Side-chain edits in a nanobody against a Eubacteriales nucleotidyltransferase domain-containing protein

The site on this nucleotidyltransferase domain-containing protein from Eubacteriales posed a mixed chemical problem: a binder had to cover aromatic and aliphatic side chains while accommodating the acids, amides and exposed backbone among them. All structures and outcomes here were computed rather than measured, so every effect on binding is a prediction.

Target sequence: MEFDEVILLEKIIEYIKQKYNPLSIILYGSYANGTNNLNSDFDALVISYDHEQFHDTSFVNDIQLDVFVYPASYFDGEFDCNNLY

Starting nanobody sequence: QVQLVETGGGLVQPGGSLRLSCAASGFTFSKRNMGWARQVPGKGLEWVSYIYTDGNAYYQDSVKGRFTISRDNAKSTVYLQMNSLKPEDTAVYYCATVLPLSPGRLFLLSWGQGTQVTVSS

A model of the two together, with the target as the first chain:
Amino acid sequence: MEFDEVILLEKIIEYIKQKYNPLSIILYGSYANGTNNLNSDFDALVISYDHEQFHDTSFVNDIQLDVFVYPASYFDGEFDCNNLY
Amino acid sequence: QVQLVETGGGLVQPGGSLRLSCAASGFTFSKRNMGWARQVPGKGLEWVSYIYTDGNAYYQDSVKGRFTISRDNAKSTVYLQMNSLKPEDTAVYYCATVLPLSPGRLFLLSWGQGTQVTVSS
Repeated sequence: MEFDEVILLEKIIEYIKQKYNPLSIILYGSYANGTNNLNSDFDALVISYDHEQFHDTSFVNDIQLDVFVYPASYFDGEFDCNNLY
Repeated sequence: QVQLVETGGGLVQPGGSLRLSCAASGFTFSKRNMGWARQVPGKGLEWVSYIYTDGNAYYQDSVKGRFTISRDNAKSTVYLQMNSLKPEDTAVYYCATVLPLSPGRLFLLSWGQGTQVTVSS
């Protein structure tokens, strides 16, 4: 059970790395606080070196993504995850 | 350097209207999502509305149908038309650059100094 979740997360992270060239991947929602189940979306904020803003709702290994991608140029060199509202 | 300047606040009676304006500079306005948040006395900051670069707009349930966000990319300005104002709308209103997230979540990246809106008899 724990092993299967690790493999699932690794597949999702590899997909994000290959597609978005991320500077940072910030998890939130159920996967960030460990309350995820088989029906949970994978929620993340992806800060990309070179990708335009995009909302990725694809499936990866039967998990629905809910991934928001933003270019690093939107940030002025600082990021504070406590500014989520 | 990002600068956001809110104007248009004031004192208004319940049922009245105000129009807030936010003049933006120091970034490519047409490429940034924009929004409004408010600080209600004695409570934390809450998002009010946001508008994508293409003009699609979203609203907190408590203001939906009463408030309208808009943007004018030629003037680098975002607006909030507030109608049917209620005492619970009393707050400092901030214009911000934002990152919309789901479900109904919003990162605030930069914001101005705010403009006071007071709804009272």

Residues were numbered sequentially along each chain, without an antibody numbering scheme. The starting nanobody met the target mainly through CDR3, with help from CDR1 and the framework. Each variant was made from, and compared with, the incumbent, the best design at that point.

Leu101Phe and Phe107Val changed two hydrophobic CDR3 residues. Leu101 had rested on target Tyr28, Leu45 and Phe68, and Phe107 on target Leu45, Phe79, Cys81, Asn83 and Leu84. The variant scored below the starting design and could not be placed confidently. Crowding at 101 or lost coverage at 107 may have been responsible.

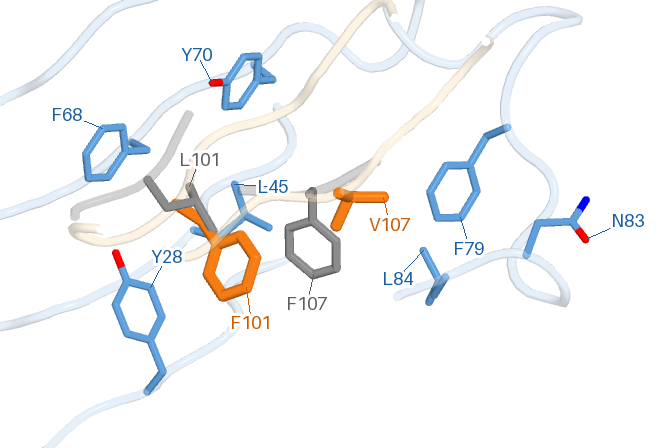
Leu101Phe and Phe107Val near target Tyr28, Leu45, Phe68 and Phe79, with old side chains gray, new ones orange and target residues blue. Here and below, any dashes link polar atoms that lie close in one sampled model; the description keeps to bonds found in a majority of the models.

Gly104Asn and Leu109Glu altered a CDR3 glycine that grazed target Tyr85 and a leucine that lay against target Phe75. The pair was computed to be unfavorable. No reliable pose emerged, but a carboxylate would plausibly suit that aromatic neighbor poorly, and losing glycine can restrict a loop.

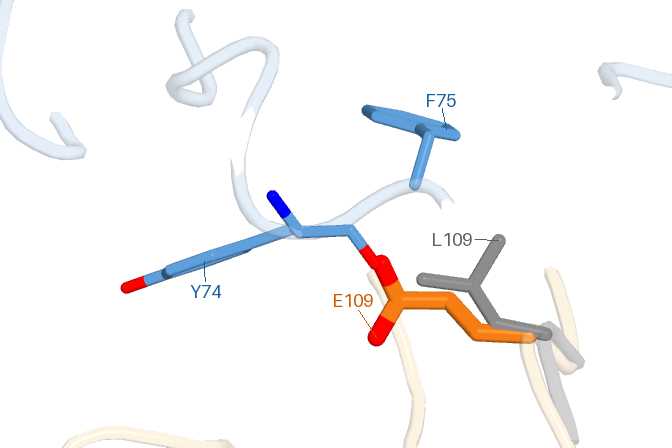
Leu109Glu, overlaid on the incumbent's pose, beside target Tyr74 and Phe75.

Asn33Phe replaced a CDR1 residue hydrogen-bonded to target Gln53, while Leu99Lys replaced a CDR3 residue nestled against target Tyr70 and Phe75. This variant was less likely to bind, by the model. Its placement was uncertain, although phenylalanine could not have kept the hydrogen bond and lysine may have brought charge into a nonpolar patch.

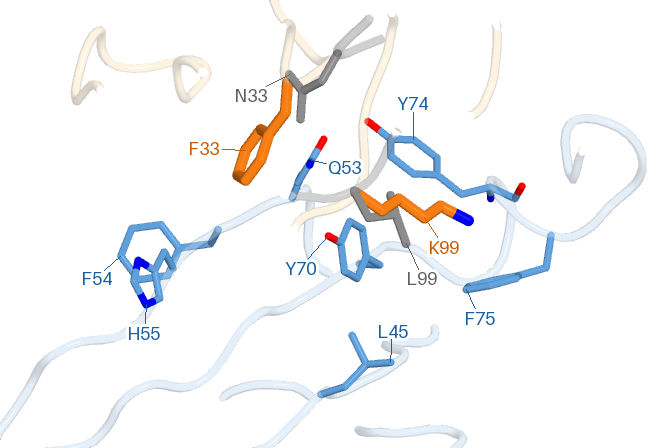
Leu99Lys and Asn33Phe with target Gln53, Tyr70, Tyr74 and Phe75.

Lys31Trp in CDR1 came with Ser102Leu in CDR3. The backbone of Lys31 had bonded to target Tyr74; Ser102 had hydrogen-bonded to target Asp66, bonded through its backbone to target Tyr28 and touched target Phe68. The edits were predicted to diminish binding, and the pose was unresolved. Loss of the hydroxyl facing the target's aspartate was one possible cause.

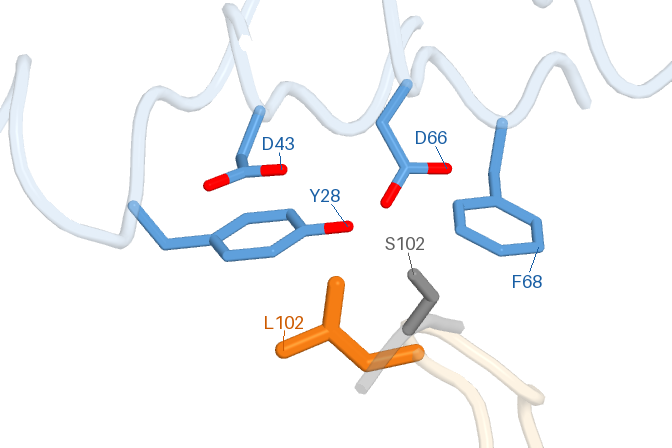
Ser102Leu among target Tyr28, Asp43, Asp66 and Phe68.

Ser102Trp and Arg105Phe put aromatic rings in place of that same serine and of a CDR3 arginine that only brushed target Tyr28, Leu84 and Tyr85. They were predicted to be harmful. With no dependable pose, it could only be inferred that tryptophan might be too large for the serine's polar niche.

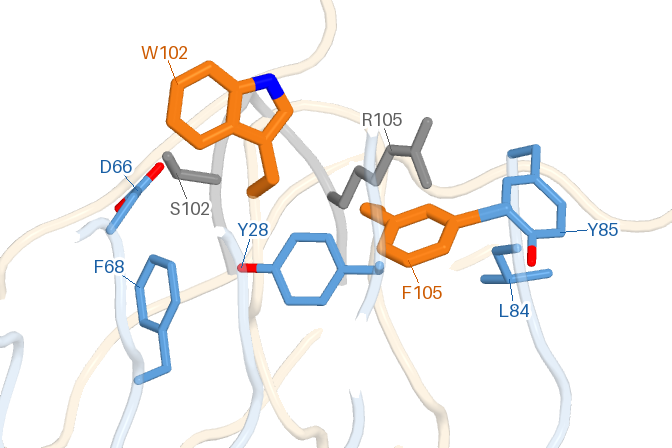
Ser102Trp and Arg105Phe with target Tyr28, Asp66, Phe68, Leu84 and Tyr85.

Leu99Ile reshaped the side chain against target Tyr70 and Phe75, and Leu106Arg changed a CDR3 residue whose backbone paired with that of target Tyr85. The result scored below the incumbent, without a convincing pose. Branching close to the backbone at 99 or added charge at 106 might have disturbed the loop.

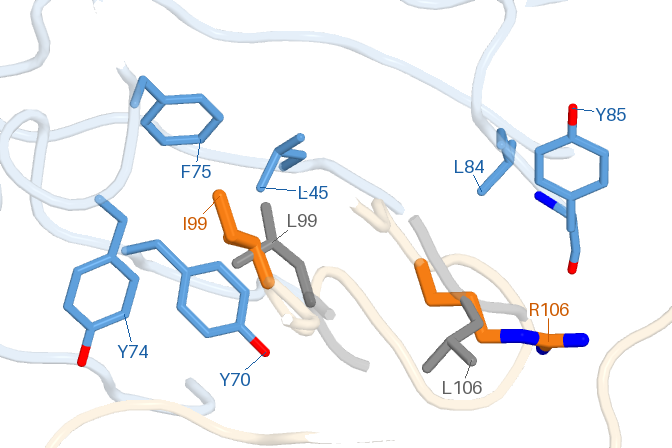
Leu99Ile and Leu106Arg, overlaid on the incumbent's pose, near target Tyr70, Phe75 and Tyr85.

Thr53Ser trimmed a CDR2 residue that grazed target Gln53, and Pro103Tyr replaced a CDR3 residue with no steady target contact. Together they were predicted to boost binding, and both entered the incumbent. Ser53 hydrogen-bonded to target Gln53, while Tyr103 lay against target Tyr28 and Asp43 and hydrogen-bonded to the latter. Binder Ser102 gained a further bond to target Tyr28, and binder Phe107 reached target Asp80. In exchange, binder Arg32 lost its bond to the target Tyr74 backbone, and binder Leu101 and Phe107 left target Tyr28 and Leu45, respectively. Tyrosine probably suited its place by offering a ring to an aromatic neighbor and a hydroxyl to an acid, though either edit could have driven the gain.

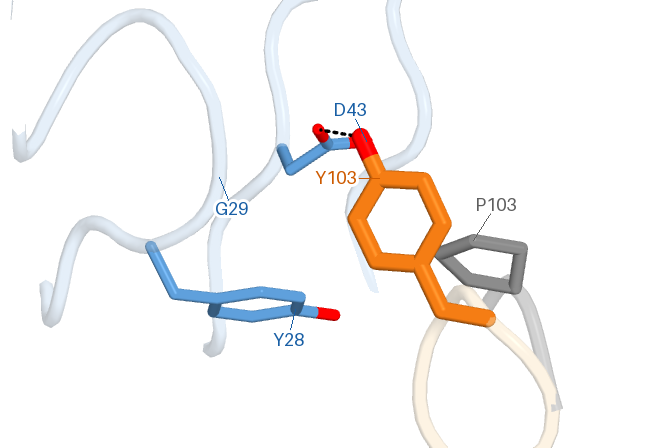
Pro103Tyr beside target Tyr28, Gly29 and Asp43.

Leu101Asp and Leu106Met came next. Leu101 now sat against target Leu45, Phe68 and Leu84, and Leu106 still paired with the target Tyr85 backbone. The combination was computed to be strongly unfavorable and had no trustworthy pose. Burying an acid among nonpolar side chains seemed the likelier liability.

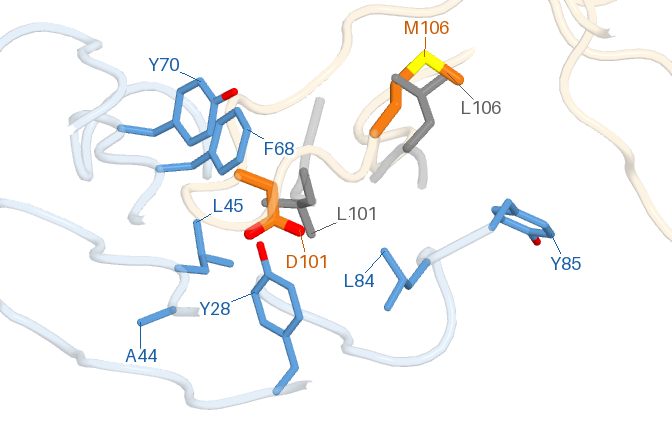
Leu101Asp and Leu106Met, overlaid on the incumbent's pose, with target Leu45, Phe68, Leu84 and Tyr85.

Asn33Asp changed the amide bonded to target Gln53 into an acid, and Tyr103Ser removed the ring on target Tyr28 and Asp43. By the model, this variant was less likely to bind. Asp33 merely grazed target Tyr74, Ser103 made no lasting contact, and binder Ser53 also lost its bond to target Gln53. Some packing shifted, with binder Leu99 reaching target Leu45 and binder Leu101 regaining target Tyr28, but this apparently did not offset the missing ring and hydrogen bonds.

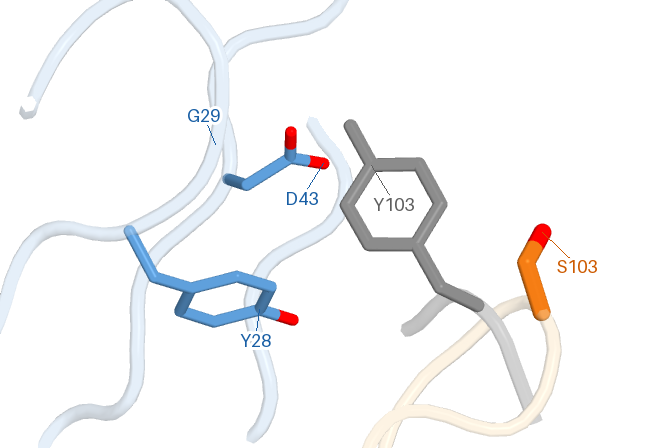
Tyr103Ser near target Tyr28, Gly29 and Asp43.

Leu108Lys and Leu109Met edited the end of CDR3. Leu108 had paired with the backbone of target Asn83 and leaned on target Tyr85, while Leu109 touched target Tyr74 and Phe75. The variant scored far below the incumbent, and its position remained uncertain. These longer, more flexible side chains may have fitted the rings less well than leucine.

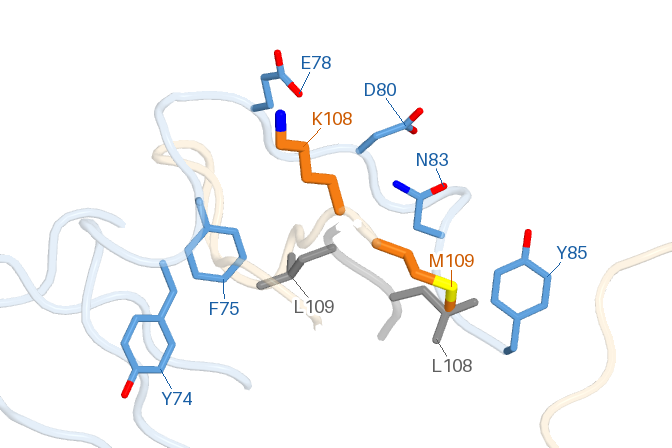
Leu108Lys and Leu109Met, overlaid on the incumbent's pose, with target Tyr74, Phe75, Asn83 and Tyr85.

Arg32Gln and Asn33Asp altered CDR1 where the arginine lay on target Tyr74 and the asparagine bonded to target Gln53. They were predicted to diminish binding sharply. No pose was well supported, but trading a positive charge for a negative one may have been costly against this acidic target.

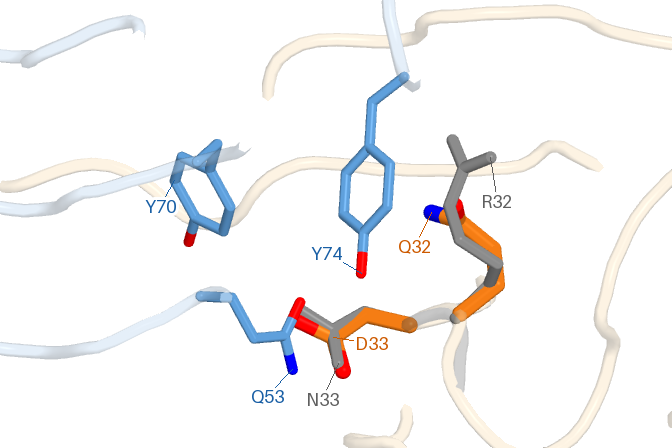
Arg32Gln and Asn33Asp, overlaid on the incumbent's pose, near target Gln53, Tyr70 and Tyr74.

Asn33Leu again changed the partner of target Gln53, this time with Pro100Phe, at a CDR3 proline whose backbone bonded to target Tyr70. The pair was predicted to be very harmful, and the model settled on no clear pose. Leucine lacks the amide, and removing proline may have loosened the loop.

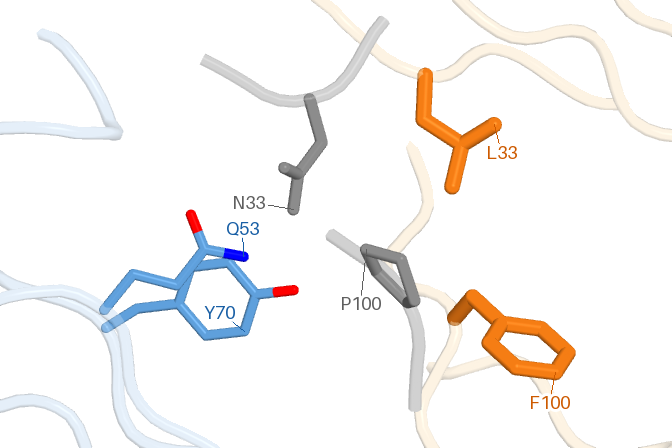
Pro100Phe and Asn33Leu with target Gln53 and Tyr70.

Asp54Asn neutralized a CDR2 residue with no steady target contact. Phe107Tyr added a hydroxyl to the ring lying among target Phe75, Phe79, Asp80, Cys81, Asn83 and Leu84. This variant scored above the incumbent and replaced it. Tyr107 kept those neighbors except Cys81 and hydrogen-bonded to the backbone of target Asp80, while Asn54 stayed clear of the target. The new bond was a plausible explanation, although shedding a negative charge could also have helped.

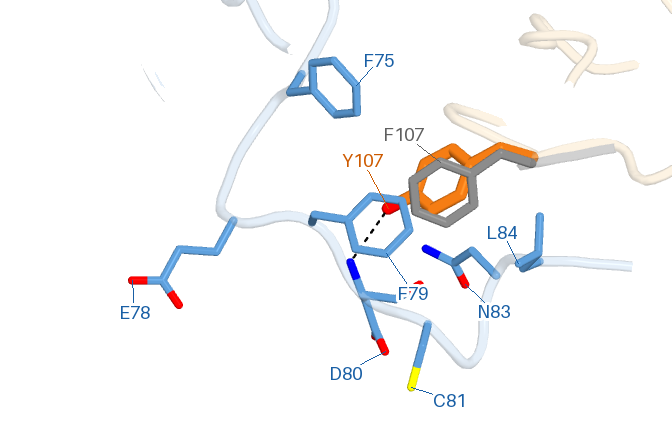
Phe107Tyr among target Phe75, Phe79, Asp80, Asn83 and Leu84.

Ser102Lys replaced the serine bonded to target Tyr28 and Asp66, and Tyr107Phe removed the hydroxyl at the target Asp80 backbone. The variant was much less likely to bind, by the model, and could not be positioned reliably. Lysine could in principle pair with aspartate but may have been too long here; the missing hydroxyl at 107 may have added to the cost.

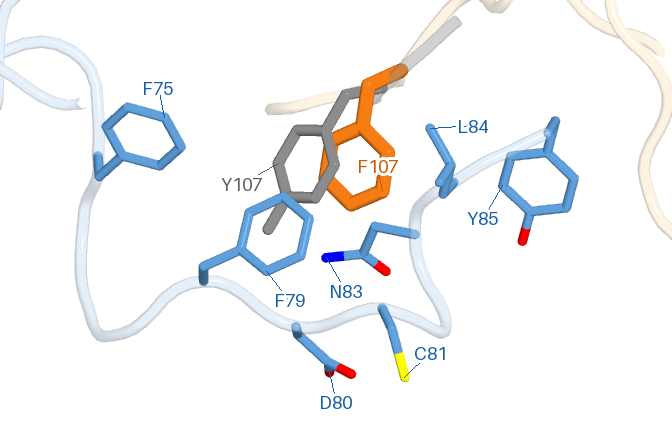
Tyr107Phe, overlaid on the incumbent's pose, near target Phe79, Asp80, Asn83 and Leu84.

Tyr52Val shrank a CDR2 residue that skimmed target Phe68, and Leu99Met lengthened the side chain on target Tyr70, Tyr74 and Phe75. The edits were computed to be favorable, and both were carried forward. Val52 had no steady contact, whereas Met99 kept all the leucine's partners and also reached target Leu45. An unbranched, nonpolar chain probably filled this recess better, though its effect was not separated from that of Val52.

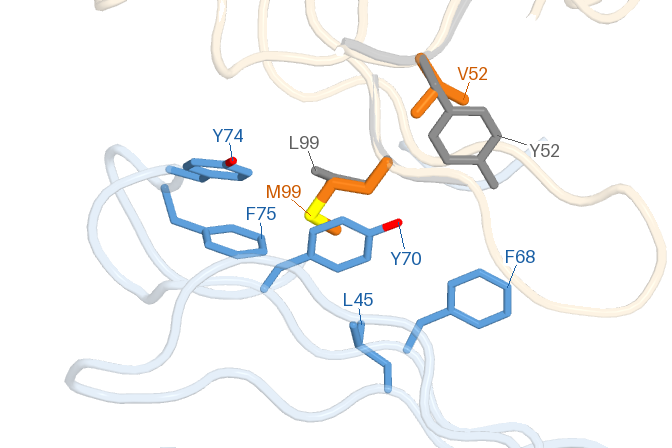
Leu99Met and Tyr52Val with target Leu45, Phe68, Tyr70, Tyr74 and Phe75.

Ser102Arg changed the partner of target Tyr28 and Asp66, while Arg105Pro changed a residue now resting on target Leu84 and Tyr85. The variant scored far below the incumbent and lacked a credible pose. Arginine may have overfilled the serine's space, and proline could have distorted the loop.

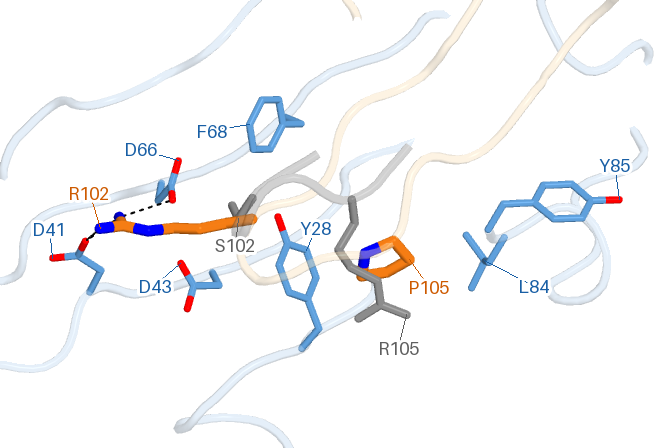
Ser102Arg and Arg105Pro near target Tyr28, Asp66, Leu84 and Tyr85.

Ser102Asp put an acid at the same position, and Tyr103Trp enlarged the ring that touched target Tyr28 and Gly29 and bonded to target Asp43. These edits were predicted to diminish binding greatly. The pose was indeterminate, but repulsion from target Asp66 and loss of the tyrosine hydroxyl were both plausible causes.

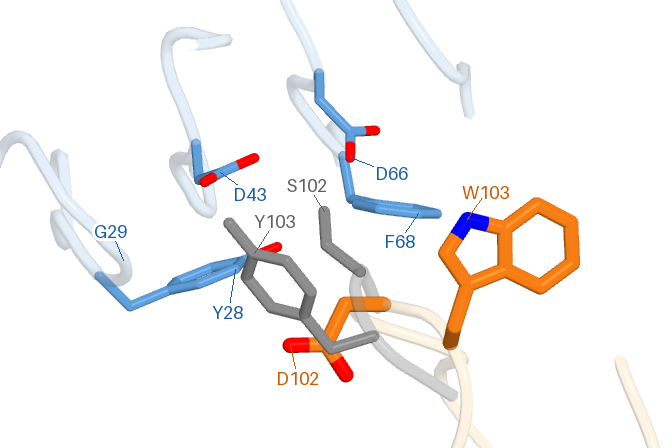
Ser102Asp and Tyr103Trp with target Tyr28, Gly29, Asp43 and Asp66.

Met99Leu and Tyr107Phe restored the starting residues where methionine reached target Leu45 and tyrosine bonded to the target Asp80 backbone. The double reversion was computed to be strongly unfavorable. Leu99 kept its aromatic neighbors but lost target Leu45; Phe107 lost the hydrogen bond and exchanged target Phe75 for Cys81. Because Val52 and Asn54 remained, this suggested that at least one of Met99 and Tyr107 mattered in its own right.

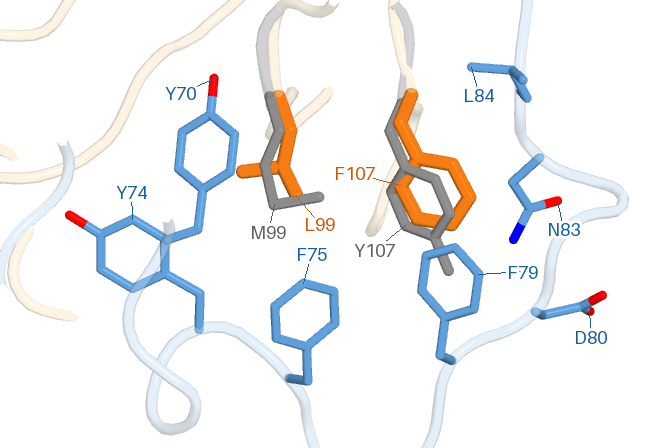
Tyr107Phe and Met99Leu among target Tyr70, Tyr74, Phe75, Phe79 and Asp80.

Leu106Phe enlarged the residue paired with the target Tyr85 backbone, and Leu109Val shortened the one on target Tyr74 and Phe75. The pair was predicted to be very harmful. Phe106 kept the pairing and added packing against target Tyr85, but binder Trp47 lost contact with that ring, and Val109 scarcely reached its partners. Binder Ser53 also lost its bond to target Gln53, while binder Arg32 and Leu101 regained their starting contacts with the target Tyr74 backbone and Tyr28. Valine was probably too short, and phenylalanine may have displaced existing packing.

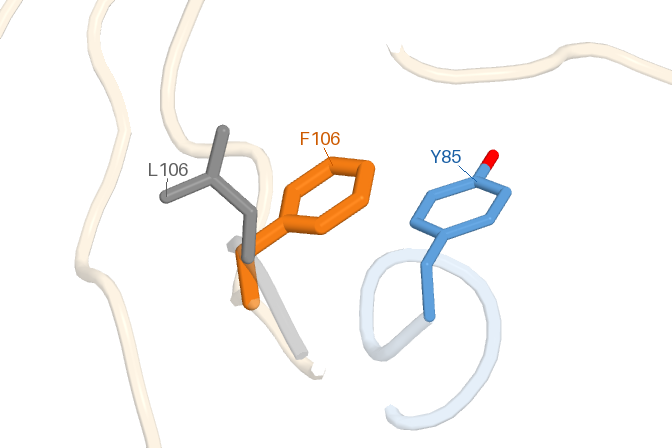
Leu106Phe beside target Tyr85.

The best design overall carried Tyr52Val, Thr53Ser, Asp54Asn, Leu99Met, Pro103Tyr and Phe107Tyr. It scored far above the start, and its predicted interface was moderately confident.

Final nanobody sequence: QVQLVETGGGLVQPGGSLRLSCAASGFTFSKRNMGWARQVPGKGLEWVSYIVSNGNAYYQDSVKGRFTISRDNAKSTVYLQMNSLKPEDTAVYYCATVMPLSYGRLYLLSWGQGTQVTVSS

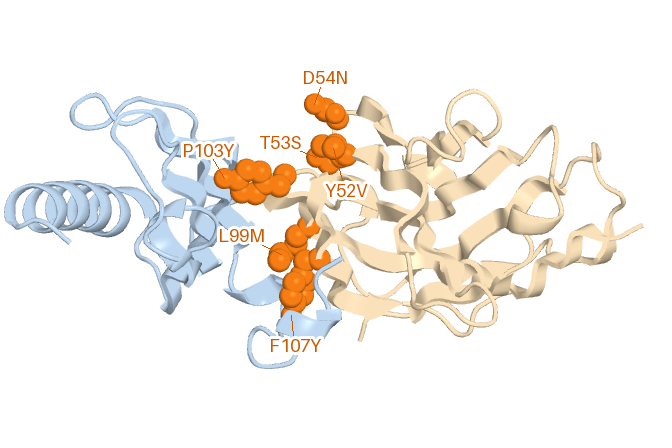
The whole final complex, with the target pale blue, the binder pale orange and side chains that differ from the start as orange spheres.

Although paired edits left individual contributions uncertain, the predictions favored a CDR3 that combined nonpolar packing with well-placed hydroxyls. They favored methionine at binder 99 and leucine at 101, 108 and 109 against the target's aromatic and aliphatic side chains, tyrosine at 103 for target Tyr28 and Asp43, and tyrosine at 107 for target Phe79 and the Asp80 backbone. Small, polar Ser102 suited target Tyr28 and Asp66, and every variant that replaced it scored lower. Binder Pro100, Leu106 and Leu108 supplied backbone bonds, while binder Asn33 and Ser53 bonded to target Gln53. The predictions disfavored charge at the nonpolar positions, bulk or charge at 102, shorter side chains at 107 and 109, and loss of the amide at 33.